Scientist: The target is a CDI immunity protein domain-containing protein from Paracoccus alcaliphilus, or possibly one domain of it. The binder is an antibody Fv with a heavy chain (HC) and a light chain (LC).

The target sequence is: MNHQRISLPDHLHPVETYFNWISSDDLLRALENFSSGRGFNIEDNTCSFPSDIAEDEGISEDTVDYIEFWSYSGNEEVRVGFDSFEDIIMQISHIEIEKTPENAKLIGDLVKKITSHLKRNA

The starting design is: VH: EVKLVESGGGLVQPGGSLRLSCATSGFTISRSVMAWVRQPPGKALEWLAFIINLSDTETTDYSASVKGRFTISRDNSQSILYLQMNTLRAEDSATYYCARSKYGSLSLGYWGQGTLVTVSA VL: QVLMTQTPLSLPVSLGDQASISCRSSQSLLYEYSKDNLEWYLQKPGQSPKLLIYKASNRDSGVPDRFSGSGSGTDFTLKISRVEAEDLGVYYCFQVLQVPFTFGGGTKLEIK

Co-folded model of the target and the binder:
Amino acid sequence: MNHQRISLPDHLHPVETYFNWISSDDLLRALENFSSGRGFNIEDNTCSFPSDIAEDEGISEDTVDYIEFWSYSGNEEVRVGFDSFEDIIMQISHIEIEKTPENAKLIGDLVKKITSHLKRNA
Amino acid sequence: EVKLVESGGGLVQPGGSLRLSCATSGFTISRSVMAWVRQPPGKALEWLAFIINLSDTETTDYSASVKGRFTISRDNSQSILYLQMNTLRAEDSATYYCARSKYGSLSLGYWGQGTLVTVSA
Amino acid sequence: QVLMTQTPLSLPVSLGDQASISCRSSQSLLYEYSKDNLEWYLQKPGQSPKLLIYKASNRDSGVPDRFSGSGSGTDFTLKISRVEAEDLGVYYCFQVLQVPFTFGGGTKLEIK
Repeated sequence: MNHQRISLPDHLHPVETYFNWISSDDLLRALENFSSGRGFNIEDNTCSFPSDIAEDEGISEDTVDYIEFWSYSGNEEVRVGFDSFEDIIMQISHIEIEKTPENAKLIGDLVKKITSHLKRNA
Repeated sequence: EVKLVESGGGLVQPGGSLRLSCATSGFTISRSVMAWVRQPPGKALEWLAFIINLSDTETTDYSASVKGRFTISRDNSQSILYLQMNTLRAEDSATYYCARSKYGSLSLGYWGQGTLVTVSA
Repeated sequence: QVLMTQTPLSLPVSLGDQASISCRSSQSLLYEYSKDNLEWYLQKPGQSPKLLIYKASNRDSGVPDRFSGSGSGTDFTLKISRVEAEDLGVYYCFQVLQVPFTFGGGTKLEIK
């Protein structure tokens, strides 16, 4: 089900798909993982944080300066810098708070943690 | 360092079975796309199967030449990929490679050295 | 199943020559927003295959810039601008769009 949270350029299609098709419940789980520096995967789509990529590749986390979205269908991947990811999360959180106002404080707190985590590692 | 080492090849009679292993290190096998590819002597490479975790489910698929006879699987706690080969035929004689995709892709970026399987009467 | 056809089967060269290898697929390898799902591999004598090019034109890490991939849809080319001895072996194209994934028949690059 498309939740119509964001519109992005074609080269960011895996990111747009991820945030538009993730359920509200799973989005909260994803935001919690992001706040801890971990990705969250849904169905055929992955979102991998530097710690996930470093573990998977056997490399140092500090050599990874992007978040990666990958769609198994079509084998589409895109790497998103921390500033761009932060901007996307802010847009997503705004729309989700409008849809689920009862979660406004939780979403706000998680977004702050995500932002702090990304700046600390930038 | 990513490392893949195949084992379990050998001589087997037609109709027999054989289990290949691929010991892995330097990465998390459960989060990786893993594959088996074979090469008959003097012939082209043939992709056989992959295994990928999608939504906490191990998803597999196979080439038509081996579907129903071969099974790809992995033991994530031991970091070992397997290929169970049943109902072997002479045309299955080949060097068998395990391979790992590069992260965020299906591109086979890492390969083992191969193990030889010979199916002969 | 996607059929991959490589030409030539054998390509004899002198060191320093330019080499060009063709791959054709039986259907388009372009999918929506991604680049063509076509790859090139080199297998040197006695060695395992090694990825050279992915998404038709992107060199894998550590691959020299004398290797270049081009083409789109169903027709693809791998070029080597100046062949060196370490480039000899068998080149395979590979499609990763549709299961079962399929290799081309190979092109052997060898000394005249």

What is the site like?

Colleague: It has an acidic helical stretch, with Asp52, Glu55, Asp56 and Glu57 around Ile53, and an aromatic patch, Trp70 and Tyr72, leading into a loop through Asn75. All structures and outcomes here come from computation, with nothing measured experimentally. Numbering runs sequentially along each chain and follows no antibody scheme.

Scientist: HC Leu106, in CDR-H3, rests against target Trp70, Tyr72 and Asn75, and its backbone hydrogen-bonds to Asn75. What does HC L106P do?

Colleague: The candidate ranks worse than the starting design, which remains the incumbent. No reliable pose emerges, but proline lacks an amide hydrogen and restricts the backbone, so it may disturb both bonding and packing.

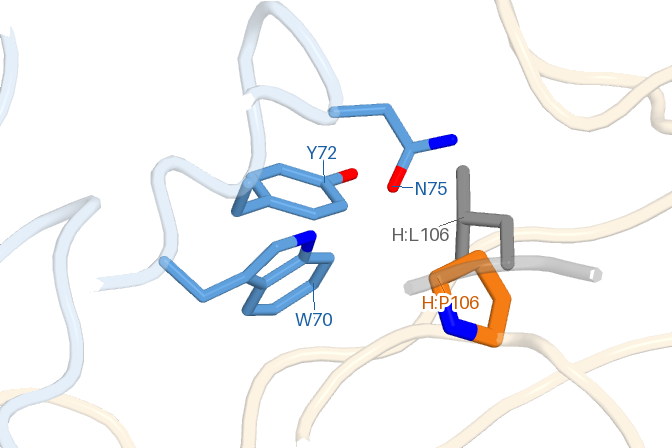
HC L106P is shown with the old side chain in gray, the new in orange, and target Trp70, Tyr72 and Asn75 in blue. Here and below, any dashes link polar atoms that lie close in one sampled model; the text counts only contacts that most of the models share.

Scientist: How about HC L54W with LC K55Q? The CDR-H2 leucine touches target Asp44 and Tyr72, and the CDR-L2 lysine hydrogen-bonds to the target's Asn75 backbone.

Colleague: Together they give a predicted loss, and their placement is uncertain. Tryptophan may be too bulky, or removing a positive charge may hurt near an acidic surface; the effects can't be separated.

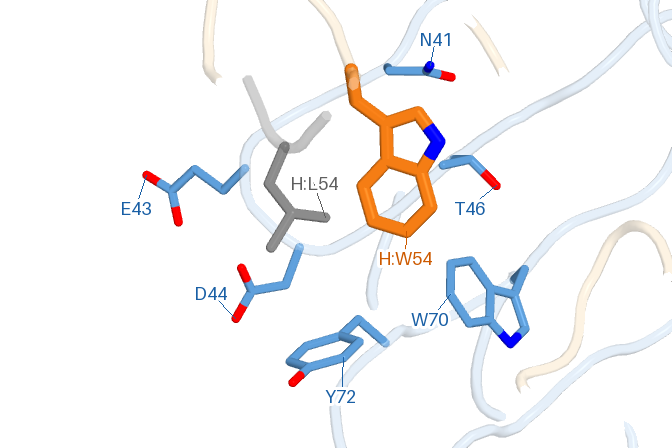
HC L54W is overlaid on the earlier pose, with target Asn41, Glu43, Asp44, Thr46, Trp70 and Tyr72.

Scientist: LC Val96, in CDR-L3, only grazes target Asn75. What happens with LC V96W?

Colleague: Predicted affinity falls. The geometry is unresolved, though a large indole may simply lack room there.

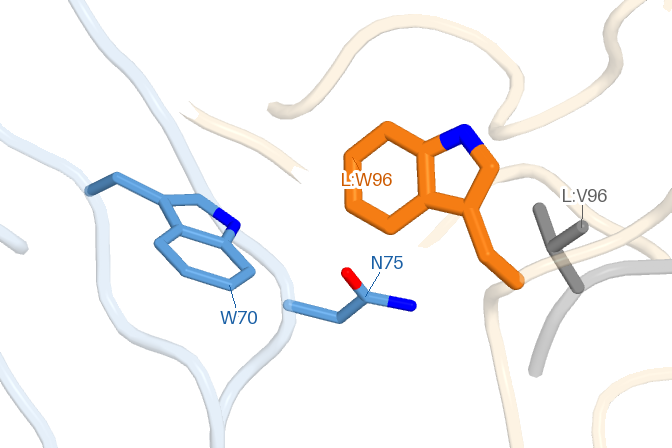
LC V96W appears with target Trp70 and Asn75.

Scientist: And HC G26E, where the CDR-H1 glycine just brushes target Gly58?

Colleague: It ranks about level, so the incumbent stays. The glutamate scarcely reaches target Glu55, and probably lies too far out for its charge to matter.

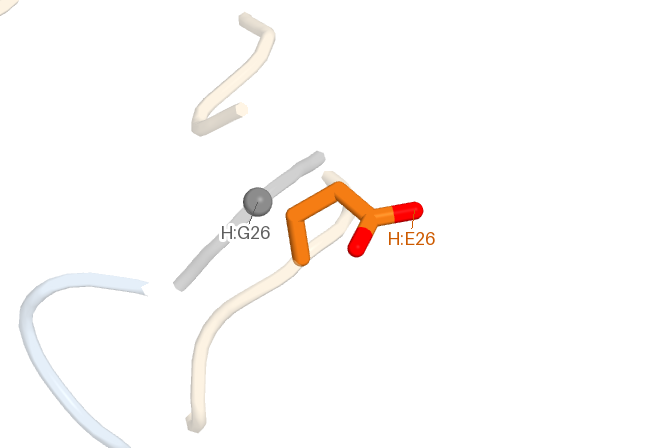
HC G26E is shown with no target residue near enough to draw.

Scientist: What does HC L106S do to the leucine that meets target Trp70, Tyr72 and Asn75?

Colleague: That candidate is inferior by the score and has no dependable pose. Serine keeps an ordinary backbone, which suggests that the leucine's hydrophobic side chain itself matters.

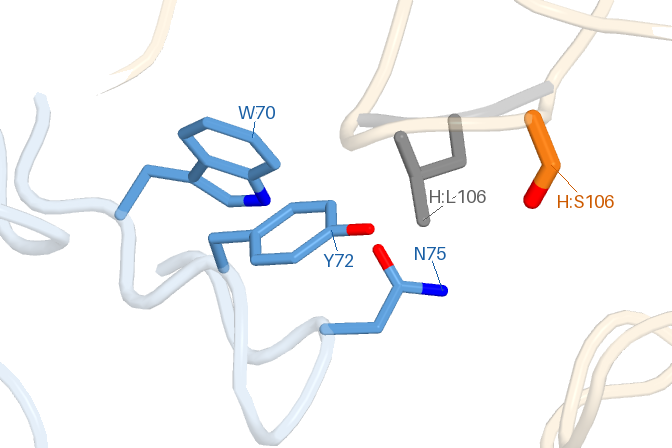
HC L106S is drawn beside target Trp70, Tyr72 and Asn75.

Scientist: And HC L106F, replacing the same leucine on that patch?

Colleague: It ranks lower, without a trustworthy pose. Phenylalanine is hydrophobic too, so leucine's branched shape may fit where a flat ring doesn't.

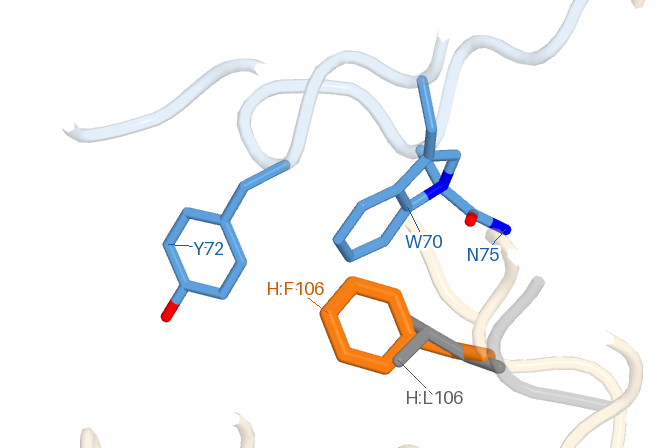
HC L106F appears with target Trp70, Tyr72 and Asn75.

Scientist: Next is HC S55G with HC K102R. The CDR-H2 serine hydrogen-bonds to the target's Glu43 backbone, while the CDR-H3 lysine has marginal contact with target Glu57.

Colleague: The pair ranks better and becomes the incumbent. HC Gly55 bonds backbone to backbone with target Glu43, while HC Arg102 still only skims Glu57. Glycine's flexibility may let the loop settle, but either edit could be responsible.

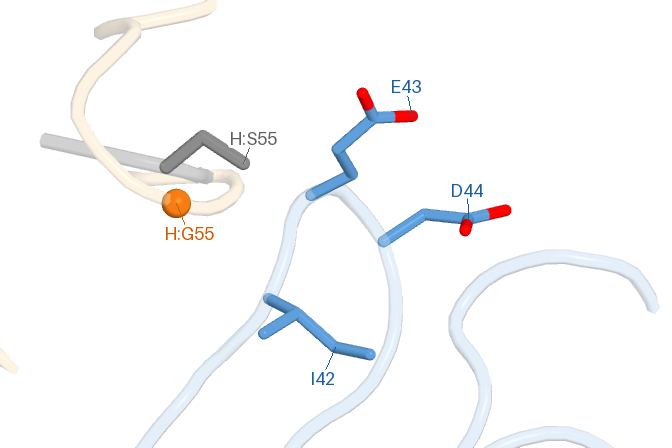
HC S55G is shown near target Ile42, Glu43 and Asp44.

Scientist: HC Tyr103, in CDR-H3, now contacts target Ser48, Ile53, Asp56, Glu57 and Glu68, hydrogen-bonding to Ser48 and, through its backbone, to Glu57. How does HC Y103I fare?

Colleague: Predicted affinity rises, and the edit is carried forward. Isoleucine gives up target Ser48 and Glu68 but keeps the other contacts, including the backbone bond. A compact, branched side chain may sit more comfortably against the helix, even though it touches less.

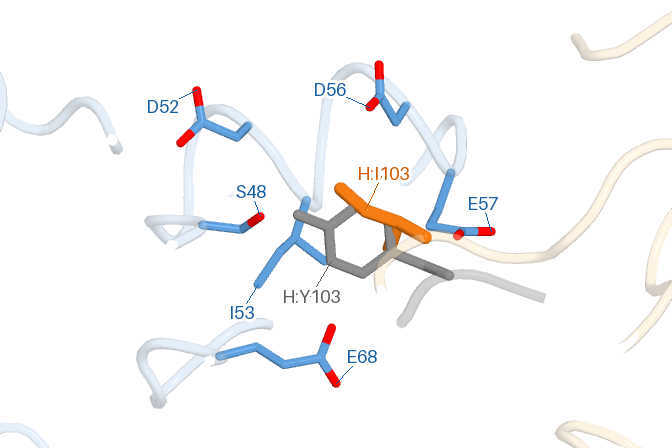
HC Y103I is drawn among target Ser48, Asp52, Ile53, Asp56, Glu57 and Glu68.

Scientist: What about LC K55Y? That lysine lies against target Asn75 and bonds to its backbone.

Colleague: The ranking is essentially unchanged, so lysine stays. Tyrosine hydrogen-bonds to the backbones of target Asn75 and Glu77. LC Ser34 gains a bond to target Glu76, and LC Lys35 one to the Glu77 backbone, but LC Tyr33 leaves target Asp10 and His13. These shifts plausibly cancel.

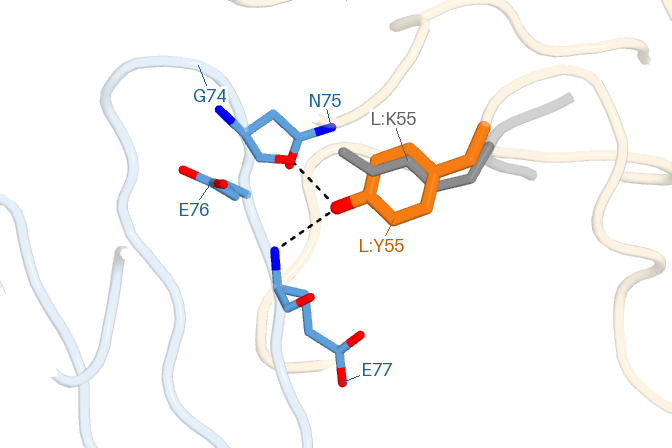
LC K55Y appears beside target Gly74, Asn75, Glu76 and Glu77.

Scientist: Consider HC L54F with HC S105Y. The leucine meets target Asp44 and Tyr72, and the CDR-H3 serine lightly touches target Trp70 and Asn75.

Colleague: This candidate ranks worse. Phenylalanine adds contact with target Glu43, and tyrosine only grazes Trp70. However, HC Gly55 loses its Glu43 bond, HC Ile103 trades target Ile53 and Asp56 for Thr46, and HC Arg102 nears the like-charged target Arg79. One or both rings may be displacing the loops.

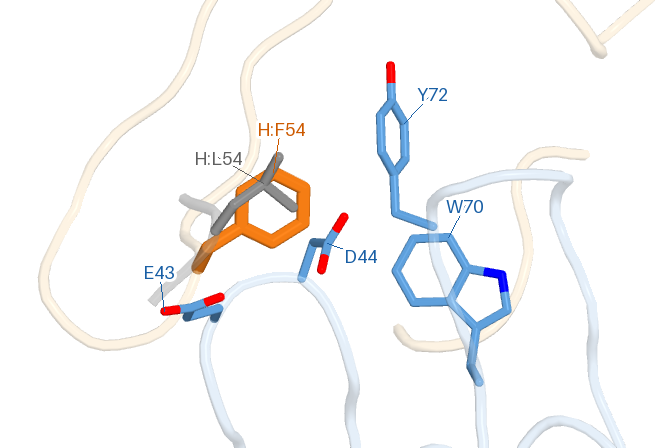
HC L54F is shown with target Glu43, Asp44, Trp70 and Tyr72.

Scientist: HC Arg100, in CDR-H3, hydrogen-bonds to the target's Asp56 backbone. What follows from HC R100L?

Colleague: A predicted loss. Leucine makes no lasting target contact. HC Ile103 and Tyr110 pick up bonds to target Asp56, but HC Arg31 loses its salt bridge there, HC Leu54 leaves target Tyr72, and HC Gly55 loses its Glu43 bond. Arginine's reach and charge probably help position the binder on the acidic helix.

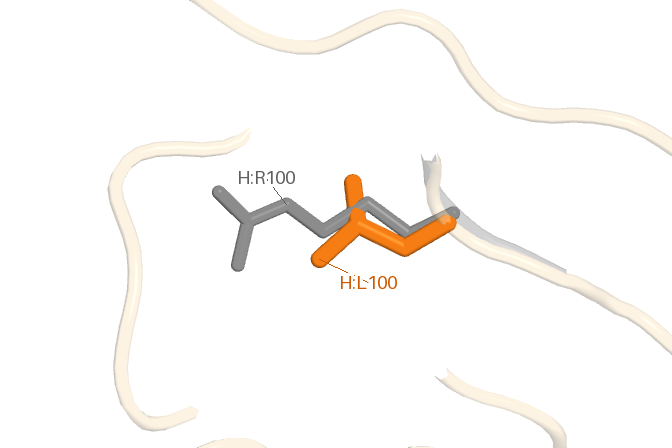
HC R100L is shown with the old binder overlaid on the new pose and no target residue close enough to draw.

Scientist: What of HC L106G with HC Y110K? The leucine covers target Trp70, Tyr72 and Asn75, and the CDR-H3 tyrosine hydrogen-bonds to target Glu57.

Colleague: It ranks far lower, and no pose is convincing. Stripping away the leucine side chain is a likely cause, given the other edits there, but the lysine may contribute.

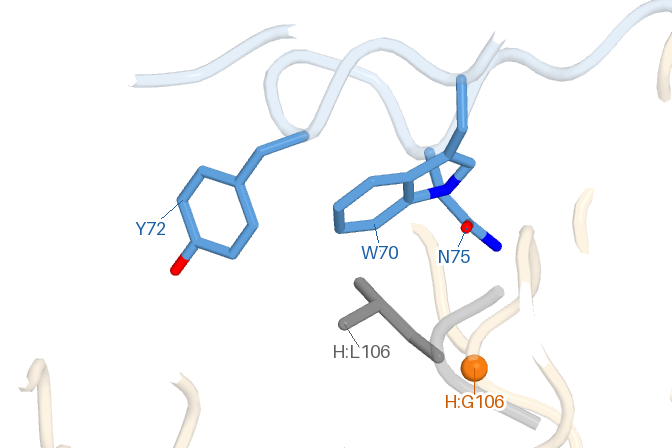
HC L106G is drawn with target Trp70, Tyr72 and Asn75.

Scientist: HC Gly109, in CDR-H3, has no consistent target contact. How does HC G109F do?

Colleague: It is superior by the score and joins the incumbent. Phenylalanine has no consistent contact either, so direct contacts don't explain this. Elsewhere, HC Arg100 gains a salt bridge to target Asp56, HC Arg31 switches its bridge from Asp56 to Glu55, and HC Arg102 settles against target Glu57 as HC Ile103 releases it. The ring may reshape or steady the loop.

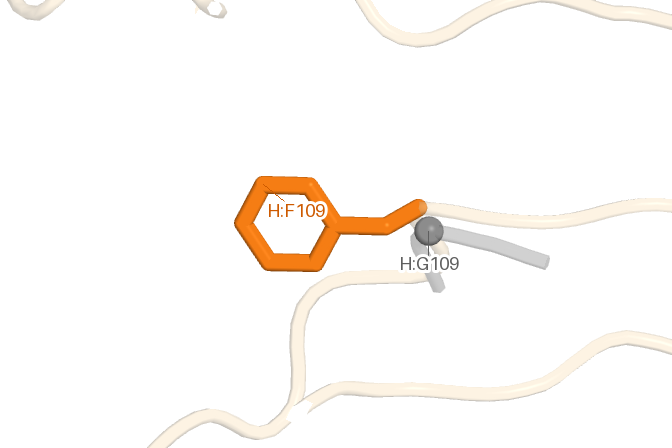
HC G109F appears with no target residue within drawing range.

Scientist: And HC S105G, at the serine that skims target Trp70 and Asn75?

Colleague: Predicted affinity holds about steady, and serine is retained. Glycine makes the same faint contacts, while HC Arg102 approaches the positive target Arg79. The serine's hydroxyl seems to contribute little.

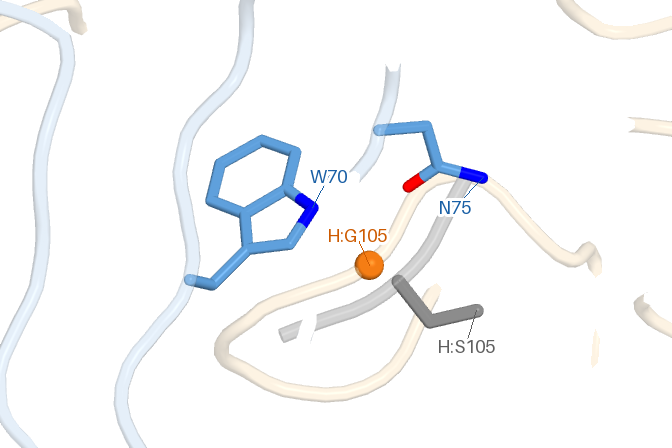
HC S105G is shown near target Trp70 and Asn75.

Scientist: What does HC L106F do in this incumbent, where leucine still contacts target Trp70, Tyr72 and Asn75 and bonds to Asn75?

Colleague: It ranks worse. The ring touches the same residues, but the backbone hydrogen bond to Asn75 is gone. Fitting the larger side chain may pull the backbone out of position.

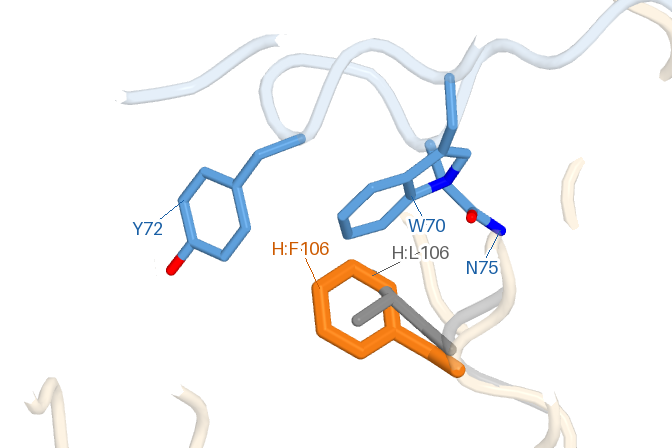
HC L106F is drawn against target Trp70, Tyr72 and Asn75.

Scientist: How about HC S105T with LC Y31K? The serine brushes target Trp70 and Asn75, and the CDR-L1 tyrosine lies along target Ser73, Gly74 and Glu76.

Colleague: Predicted affinity falls, so neither is kept. Threonine's contacts remain faint. Lysine touches target Gly74 and bonds to the Ser73 backbone, but LC Ser34 leaves target Glu76 and LC Asn37 loses its bond to the Gly74 backbone. The tyrosine ring may support its neighbours, although neither edit is isolated.

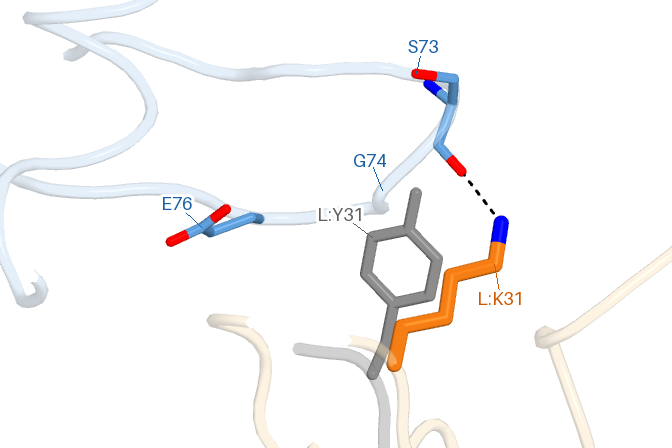
LC Y31K appears with target Ser73, Gly74 and Glu76.

Scientist: Which design is best overall?

Colleague: The one carrying HC S55G, K102R, Y103I and G109F, with the LC unchanged. It ranks far better than the start, and its interface is predicted with moderate confidence.

Its sequence is: VH: EVKLVESGGGLVQPGGSLRLSCATSGFTISRSVMAWVRQPPGKALEWLAFIINLGDTETTDYSASVKGRFTISRDNSQSILYLQMNTLRAEDSATYYCARSRIGSLSLFYWGQGTLVTVSA VL: QVLMTQTPLSLPVSLGDQASISCRSSQSLLYEYSKDNLEWYLQKPGQSPKLLIYKASNRDSGVPDRFSGSGSGTDFTLKISRVEAEDLGVYYCFQVLQVPFTFGGGTKLEIK

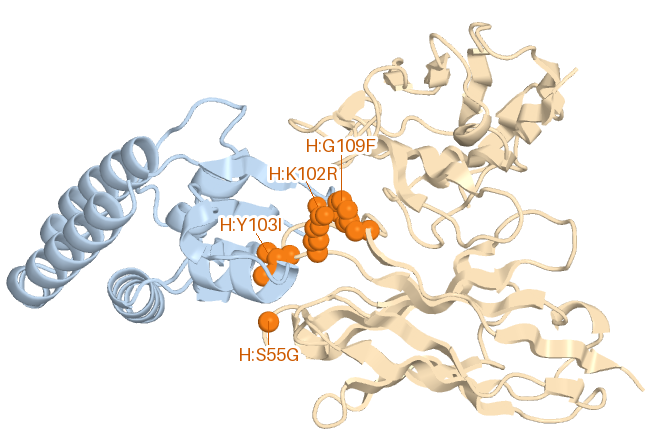
The whole final complex shows the target in pale blue, the binder in pale orange, and side chains that differ from the start as orange spheres.

Scientist: So what does this target want from a binder?

Colleague: The predictions favor aliphatic side chains on the target's Trp70 and Tyr72 patch. HC Leu106 is the clearest case, combining packing with a backbone bond to target Asn75. HC Ile52 and Leu54 share the patch, and the HC Gly104 backbone bonds to Trp70.

At the acidic helix, they favor long, positive side chains: HC Arg31 pairs with target Asp52 and Glu55, and HC Arg100 with Asp56. Nearby, isoleucine is preferred to tyrosine at HC 103, and phenylalanine at HC 109 seems to help indirectly. HC Gly55, bonded to target Glu43, and HC Arg102, against Glu57, are supported only as a pair.

Along target Ser73 to Glu77, the favored design keeps aromatic LC Tyr31, polar LC Asn37 and positive LC Lys55, which forms a salt bridge to Glu77, though tyrosine there ranks similarly.

The predictions argue against replacing HC Leu106, making HC Arg100 a leucine, or putting tryptophan at LC 96. Aromatics at HC 54 and lysine at LC 31 also look unfavorable, but that evidence comes only from paired edits.